Minibinder design against D,D-heptose 1,7-bisphosphate phosphatase

The target was a bacterial D,D-heptose 1,7-bisphosphate phosphatase.

Target sequence: MSANDKNRAVFLDRDKTVIEDPGYINDPDLIHLLPRAGEAVKMLNAAGYLVVIVTNQSGVARGLVTEDRLTEIHQRLRDELGARGAKVDAIYYCPFHPEGVIEEYTRVSEMRKPQPGMLLQAAGEMNIDLTQSWMIGDSAIDVEAGQRAGCRTIRLAPSEEALEEPKADMVAPDLYAAAMLVLKQ

Starting binder, the first parent: SELERLLNQIDPEDREEIRGVFSVNEHDKAKGRLDPPAFAELFRRFLGTKPKLTPDQKREFMALLIRRAQ

A model of the two together, with the target as the first chain:
């Protein structure tokens, strides 16, 4: 399959990227979009990017949220985005953690960022050209997962000062600004 | 608050996770779905994964969580 037949994607962290992060989200009522996050996703949709959330959900391994509850939470997230004319094409999450308390979820996993497993899985399932795709997140583990997957990266931060390694290709203060940078490329 | 006092005594990395567990406790209690004995046991196991916390620190956090879960 040639590169011209593949999709481009923007991979997003969930917490502190698309929505507010009160800690462990275990209830759909805790989903609150960040300012202009809906607009950002809508712009990426209109430009023909697949928008794919990739999120570590160690709360499952810690017993703080179930996978069934995550289904409800992620439906609320899609509903909140949909009210703003935006959509997410897929949501991947890693329920595993090596220091969990729920035995079936307590393990090392290639899906847990900074490992690239969720991005690689999405690329295979959705026919994504990772070299023409982006990973956007607020932490070093997002940048590292994107780099390991072969994506370009944007770190969300107030400024470039004192950011820890690895260095992202770009820095933006929020998702809206990051979407603008993606679209200018 | 008593939670913030205890959190200020520990490594910043652990602060966010522990604050998060207390937020879950508070939210589930407010929604009427908290099972205090079960949540306390879950928290005890969670604290067991935190080698940087001293036994005294773990006991203090446990006592606070149990008190707030009532």
């Amino acid at each position: 399959m040639s590169a011209n037949d593949k999709n481009r994607a923007v991979f997003l962290d969930r917490d502190k990227t698309v929505i507010e992060d009160p800690g462990y989200i275990n209830d759909p009522d805790l989903i609150h979009l960040l300012p202009r996050a809906g607009e950002a996703v809508k712009m990426l949709n209109a430009a023909g990017y697949l928008v794919v959330i990739v999120t570590n959900q160690s709360g499952v391994a810690r017993g703080l949220v179930t996978e069934d509850r995550l289904t409800e939470i992620h439906q609320r997230l899609r509903d909140e985005l949909g009210a703003r004319g935006a959509k997410v094409d897929a949501i991947y999450y890693c329920p595993f953690h090596p220091e969990g308390v729920i035995e079936e979820y307590t393990r090392v996993s290639e899906m847990r960022k900074p490992q690239p497993g969720m991005l690689l899985q999405a690329a295979g399932e959705m026919n994504i050209d990772l070299t023409q795709s982006w990973m956007i997140g607020d932490s070093a583990i997002d940048v590292e997962a994107g780099q390991r997957a072969g994506c370009r990266t944007i770190r969300l931060a107030p400024s470039e000062e004192a950011l820890e390694e690895p260095k992202a290709d770009m820095v933006a203060p929020d998702l809206y600004a990051a979407a603008m940078l993606v679209l200018k490329q | 608050s008593e939670l913030e006092r205890l959190l200020n005594q520990i490594d910043p990395e652990d602060r966010e996770e522990i604050r998060g567990v207390f937020s879950v406790n508070e939210h589930d209690k407010a929604k009427g779905r908290l099972d205090p004995p079960a949540f306390a046991e879950l928290f005890r196991r969670f604290l067991g994964t935190k080698p940087k916390l001293t036994p005294d620190q773990k006991r203090e956090f446990m006592a606070l969580l149990i008190r707030r879960a009532q």

All structures and binding effects described here were computed predictions, not experimental measurements.

The first round put lysine in place of the binder's Glu17 and glutamate in place of its Arg33, and scored far below the parent. Glu17, in helix 2, had formed a salt bridge with target Arg62, and Arg33, in a loop, one with target Asp27. The variant could not be placed reliably on the target, plausibly because both attractions had become repulsions.

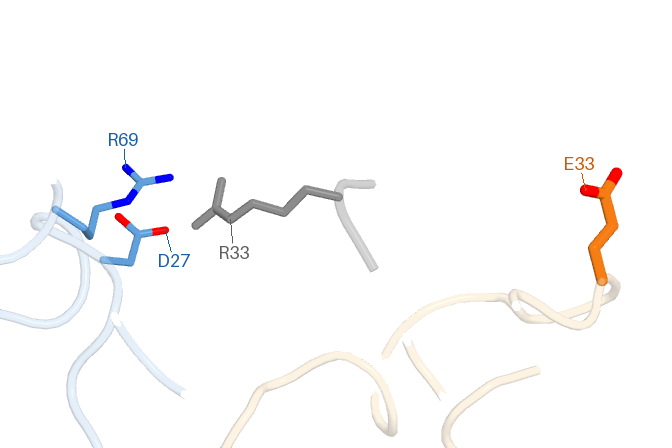
Glutamate in place of Arg33, laid onto the parent's pose near target Asp27 and Arg69, with the old side chain gray, the new one orange and target residues blue. These views use one predicted model apiece and draw its polar contacts as dashes; the text follows the consensus of the predictions, so the two can differ.

Valine in place of Ile18 and arginine in place of Ser23, both in helix 2, were predicted to boost binding. Position 18 had no stable target contact before or after. Ser23 had only grazed target Pro22, whereas the longer arginine lay against it and hydrogen-bonded to Asn26 and the backbone of Gly23 and Tyr24. Binder Val21 also gained contact with Tyr24. Arginine's hydrogen-bond donors suit exposed loop carbonyls, making it the likelier contributor. This variant became the parent.

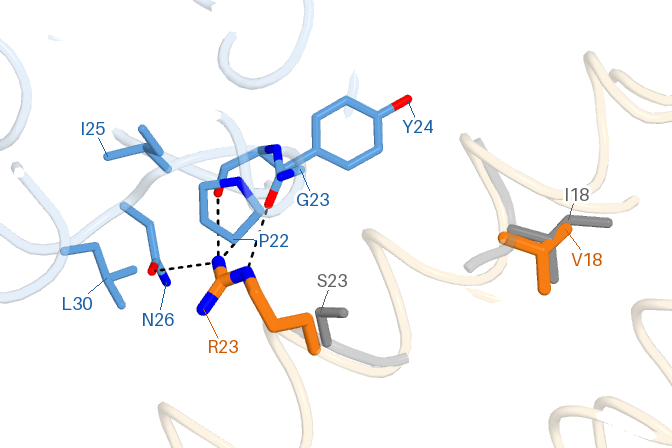
Arginine in place of Ser23 and valine in place of Ile18, with the target loop from Pro22 to Asn26.

Next came tryptophan in place of Glu17 and leucine in place of Gly20, which were expected to hurt badly. In the parent, Glu17 bonded to target Tyr24 and Arg62, while Gly20 skimmed the target loop from Pro22 to Tyr24. No dependable complex emerged, perhaps because the larger side chains crowded this close approach.

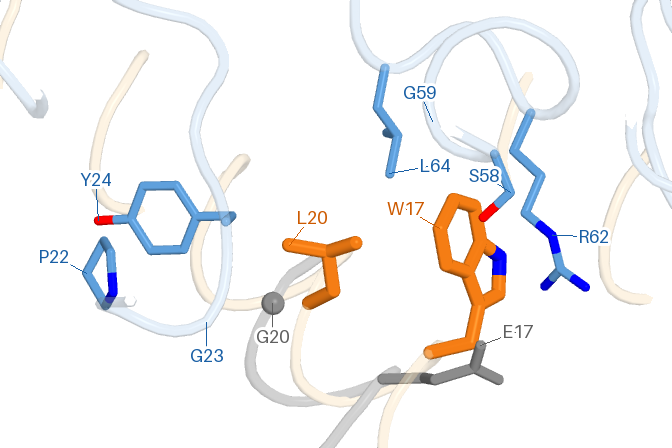
Tryptophan in place of Glu17 and leucine in place of Gly20, near target Pro22, Gly23, Tyr24 and Arg62.

With phenylalanine in place of Lys31 and tyrosine in place of Lys50, the design scored below the parent. Tyr50, in a loop, exchanged an unfavorable closeness of like charges for a hydrogen bond to target Arg62. However, Phe31 in helix 2 gave up lysine's salt bridges to target Asp27 and Asp29, and binder Glu17 lost its bond to Tyr24. Those losses probably outweighed the gain.

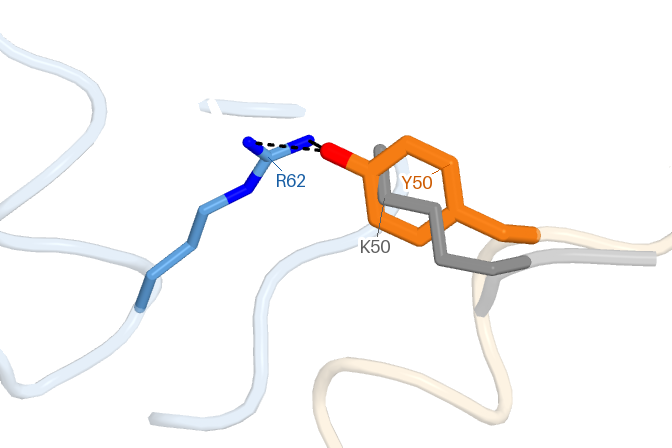
Tyrosine in place of Lys50, beside target Arg62.

Valine in place of Glu17, combined with tryptophan in place of Arg23, was predicted to diminish binding greatly. Val17 rested against target Arg62 but could form neither of glutamate's polar bonds. Trp23 touched target Pro22 and Leu30 and bonded to the Pro22 backbone, but lost arginine's bonds to Gly23, Tyr24 and Asn26. Binder Glu16 also lost a salt bridge to target Lys16, although binder Lys50 gained one to Glu99. The new nonpolar contacts apparently did not compensate.

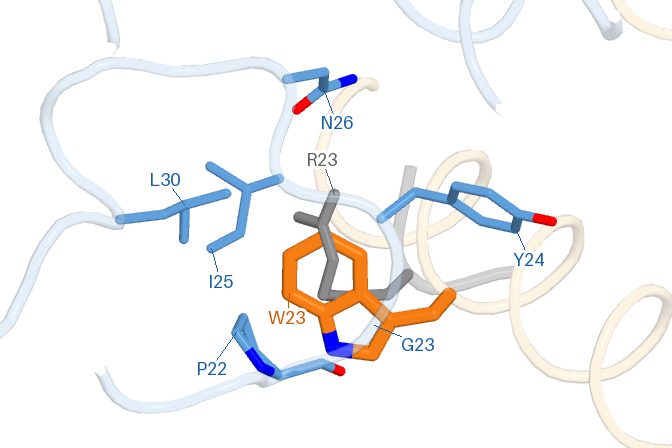
Tryptophan in place of Arg23, with target Pro22 to Asn26 and Leu30.

The sixth round, glutamine in place of Arg23 and asparagine in place of Asp28, scored well below the parent. Asn28, in helix 2, kept aspartate's hydrogen bond to target Asn26, but the shorter, neutral Gln23 merely brushed target Pro22 and Gly23. The binder's Glu16 and Glu17 also lost their bonds to Lys16 and Tyr24, respectively. The contacts pointed more to position 23 than to 28.

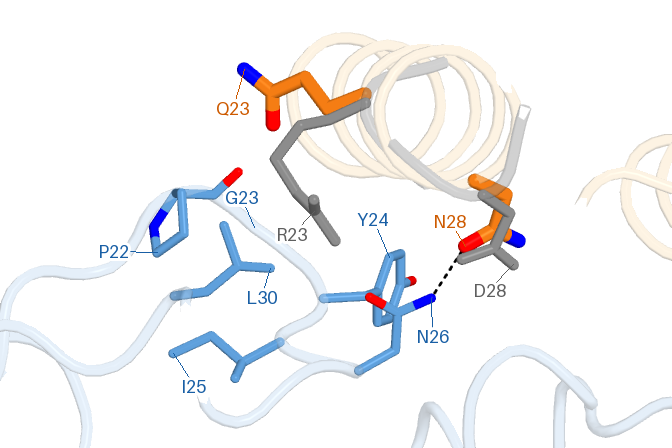
Glutamine in place of Arg23 and asparagine in place of Asp28, near target Pro22, Gly23 and Asn26.

Tryptophan in place of both Glu17 and Arg45 was expected to hurt considerably. Trp17 leaned on target Arg62 without glutamate's polar bonds. In helix 3, Trp45 still touched target Val101 but lost arginine's hydrogen bond to its backbone. The salt bridge from binder Glu16 disappeared too. Bulky rings seemed poor substitutes for these polar side chains.

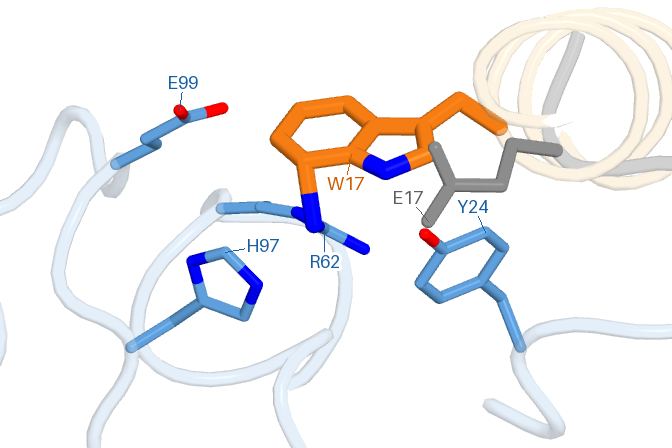
Tryptophan in place of Glu17, near target Tyr24, Arg62, His97 and Glu99.

Valine in place of Ile10 and threonine in place of Glu17 scored above the parent and were carried forward. Loop position 10 had no lasting target contact in either form. Thr17 only lightly touched target Tyr24 and Arg62, giving up glutamate's bonds, and binder Arg23 lost its bond to Asn26. The contacts did not explain the gain, but they suggested that the salt bridge at 17 was dispensable and that the accompanying replacements mattered in the earlier losses.

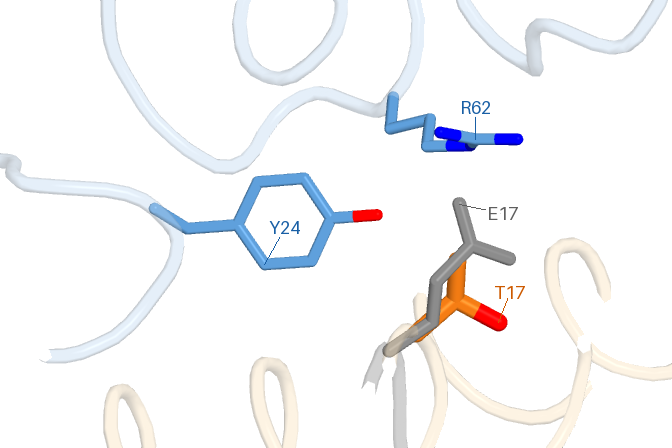
Threonine in place of Glu17, beside target Tyr24 and Arg62.

A large drop in binding was predicted for alanine in place of Arg23 with glutamine in place of Lys50. In this parent, Arg23 bonded to the backbone of target Pro22, Gly23 and Tyr24, whereas alanine scarcely reached Pro22. Gln50 removed the like charge near target Arg62 but made only faint contact there and with Glu99. Losing the backbone bonds was the more evident cost.

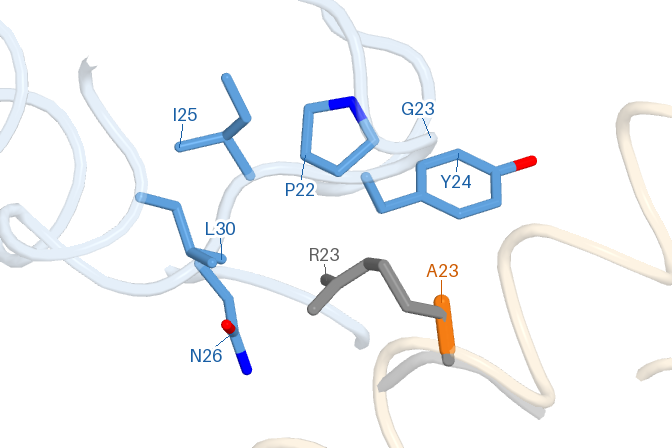
Alanine in place of Arg23, facing the target loop from Pro22 to Asn26.

The tenth round used asparagine in place of Arg23 and valine in place of Lys31, and scored below the parent. Asn23 still bonded to the target's Pro22 backbone, but no longer to Gly23 or Tyr24. Val31, short and uncharged, could not pair with target Asp27 or Asp29. Either loss could have outweighed the new contacts of binder Val24 with Tyr24 and binder Lys50 with Glu99.

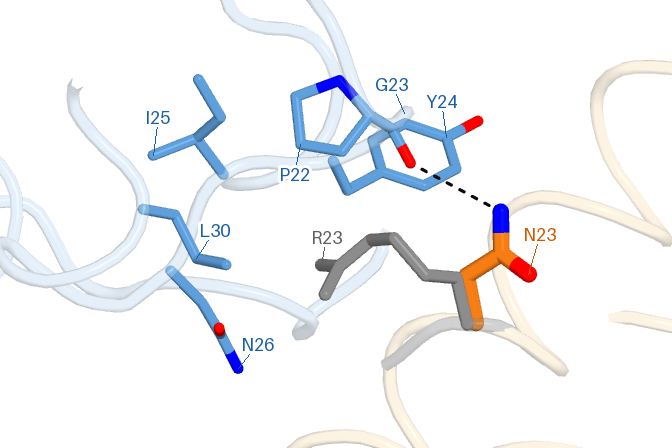
Asparagine in place of Arg23, near target Pro22, Gly23 and Tyr24.

Leucine in place of Arg23 and lysine in place of Arg33 were expected to hurt. Lys33 behaved like arginine, pairing with target Asp27 while sitting near the like charge of Arg69. Leu23, whose side chain cannot donate hydrogen bonds, made only glancing contact with target Pro22 and was the likelier cause.

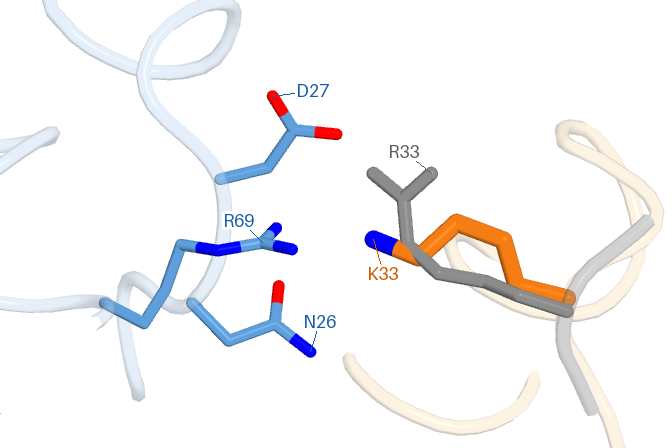
Lysine in place of Arg33, with target Asn26, Asp27 and Arg69.

Asparagine in place of Val24 and glutamine in place of His27, both in helix 2, scored far below the parent. Val24 had sat lightly against target Gly23, Tyr24, Asn26 and Leu64. His27 had hydrogen-bonded to target Asp27 and nestled against it and Leu30. The variant's position on the target was uncertain, so losing the nonpolar valine or the histidine ring remained only possible explanations.

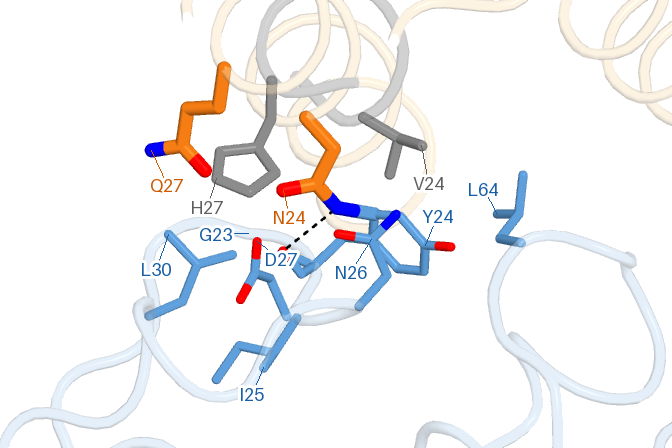
Asparagine in place of Val24 and glutamine in place of His27, near target Tyr24, Asp27, Leu30 and Leu64.

Aspartate in place of Arg23, together with tyrosine in place of Lys31, was predicted to diminish binding sharply. No trustworthy arrangement with the target was found. An acid at 23 would be a poor partner for the backbone carbonyls of the target loop, and tyrosine could not supply lysine's salt bridges to target Asp27 and Asp29.

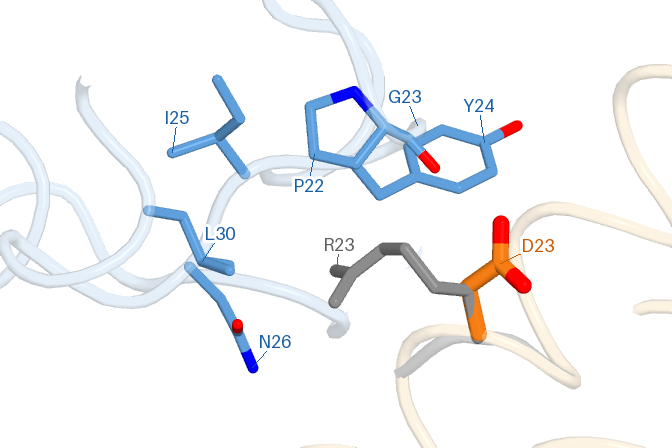
Aspartate in place of Arg23, laid onto the parent's pose beside target Pro22 to Asn26.

Isoleucine in place of Phe46 and aspartate in place of Pro55 were expected to help, and this variant became the parent. In helix 3, Phe46 had contacted target Arg62, while the branched isoleucine fitted against both Arg62 and Leu64. Position 55, in helix 4, made no steady contact either way. Binder Thr17 settled against Arg62 and binder Lys31 against Asp29, though binder Glu13 came near the like charge of Glu99. Closer nonpolar packing was a plausible reason for the gain.

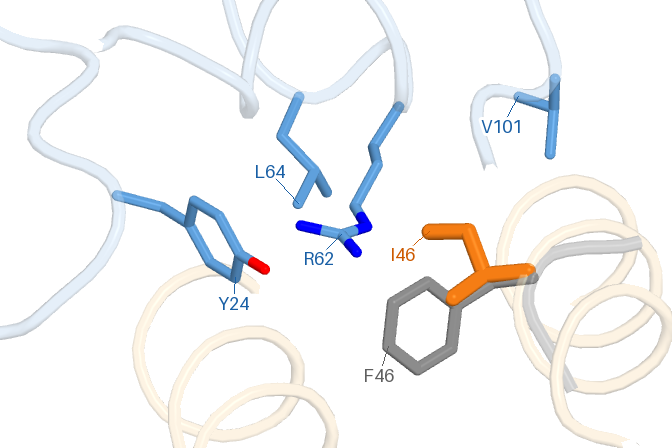
Isoleucine in place of Phe46, among target Tyr24, Arg62, Leu64 and Val101.

The design with serine in place of Lys31 and proline in place of Leu42 scored far below the parent. It had no reliable bound position. Serine lacked the charge and reach to engage target Asp27 and Asp29. Leu42 had lain against target Gly63, and proline may have distorted helix 3 as well as removing that contact.

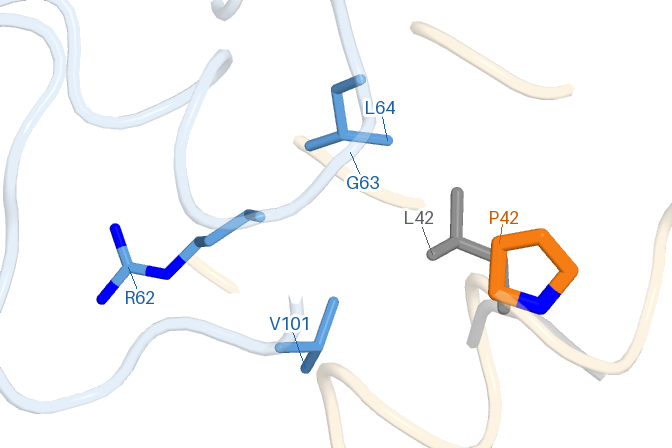
Proline in place of Leu42, laid onto the parent's pose near target Arg62, Gly63, Leu64 and Val101.

Alanine in place of Arg23 and phenylalanine in place of Ile46 were predicted to diminish binding. Ala23 again lost the bonds to the target's loop backbone. Phe46 touched target Arg62 but not Leu64, and binder Thr17 lost its packing against Arg62. Both replacements removed contacts, so neither could be singled out.

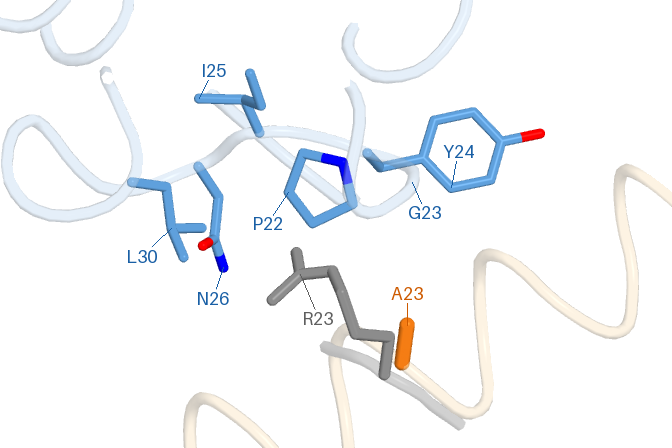
Alanine in place of Arg23, opposite target Pro22, Gly23 and Tyr24.

The best design came from round fourteen and scored far above the start, with a confidently predicted interface. It carried the replacements Val10, Thr17, Val18, Arg23, Ile46 and Asp55.

Final sequence: SELERLLNQVDPEDRETVRGVFRVNEHDKAKGRLDPPAFAELFRRILGTKPKLTDDQKREFMALLIRRAQ

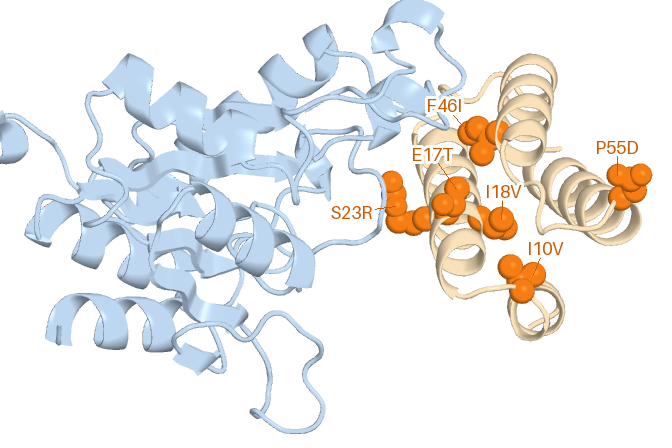
The final complex, with the target pale blue, the binder pale orange and side chains that differ from the start as orange spheres.

Because replacements always came in pairs, preferences at single positions remained inferences. The predictions most consistently favored a long hydrogen-bond donor, arginine, at binder position 23, reaching the backbone of target Pro22 to Tyr24. They also favored positive side chains at binder 31 and 33 facing target Asp27 and Asp29, with binder His27 against Asp27 and Leu30 and binder Asp28 bonded to Asn26. Around target Arg62 to Leu64, they favored a small threonine at 17 and nonpolar packing from binder Phe39, Leu42 and Ile46, with binder Arg45 bonding to the Val101 backbone. The predictions disfavored variants that replaced Arg23, removed the charge at 31, reversed the charges at 17 and 33, added bulk at 17, 20 or 45, changed Val24 and His27 to amides, or put proline into helix 3.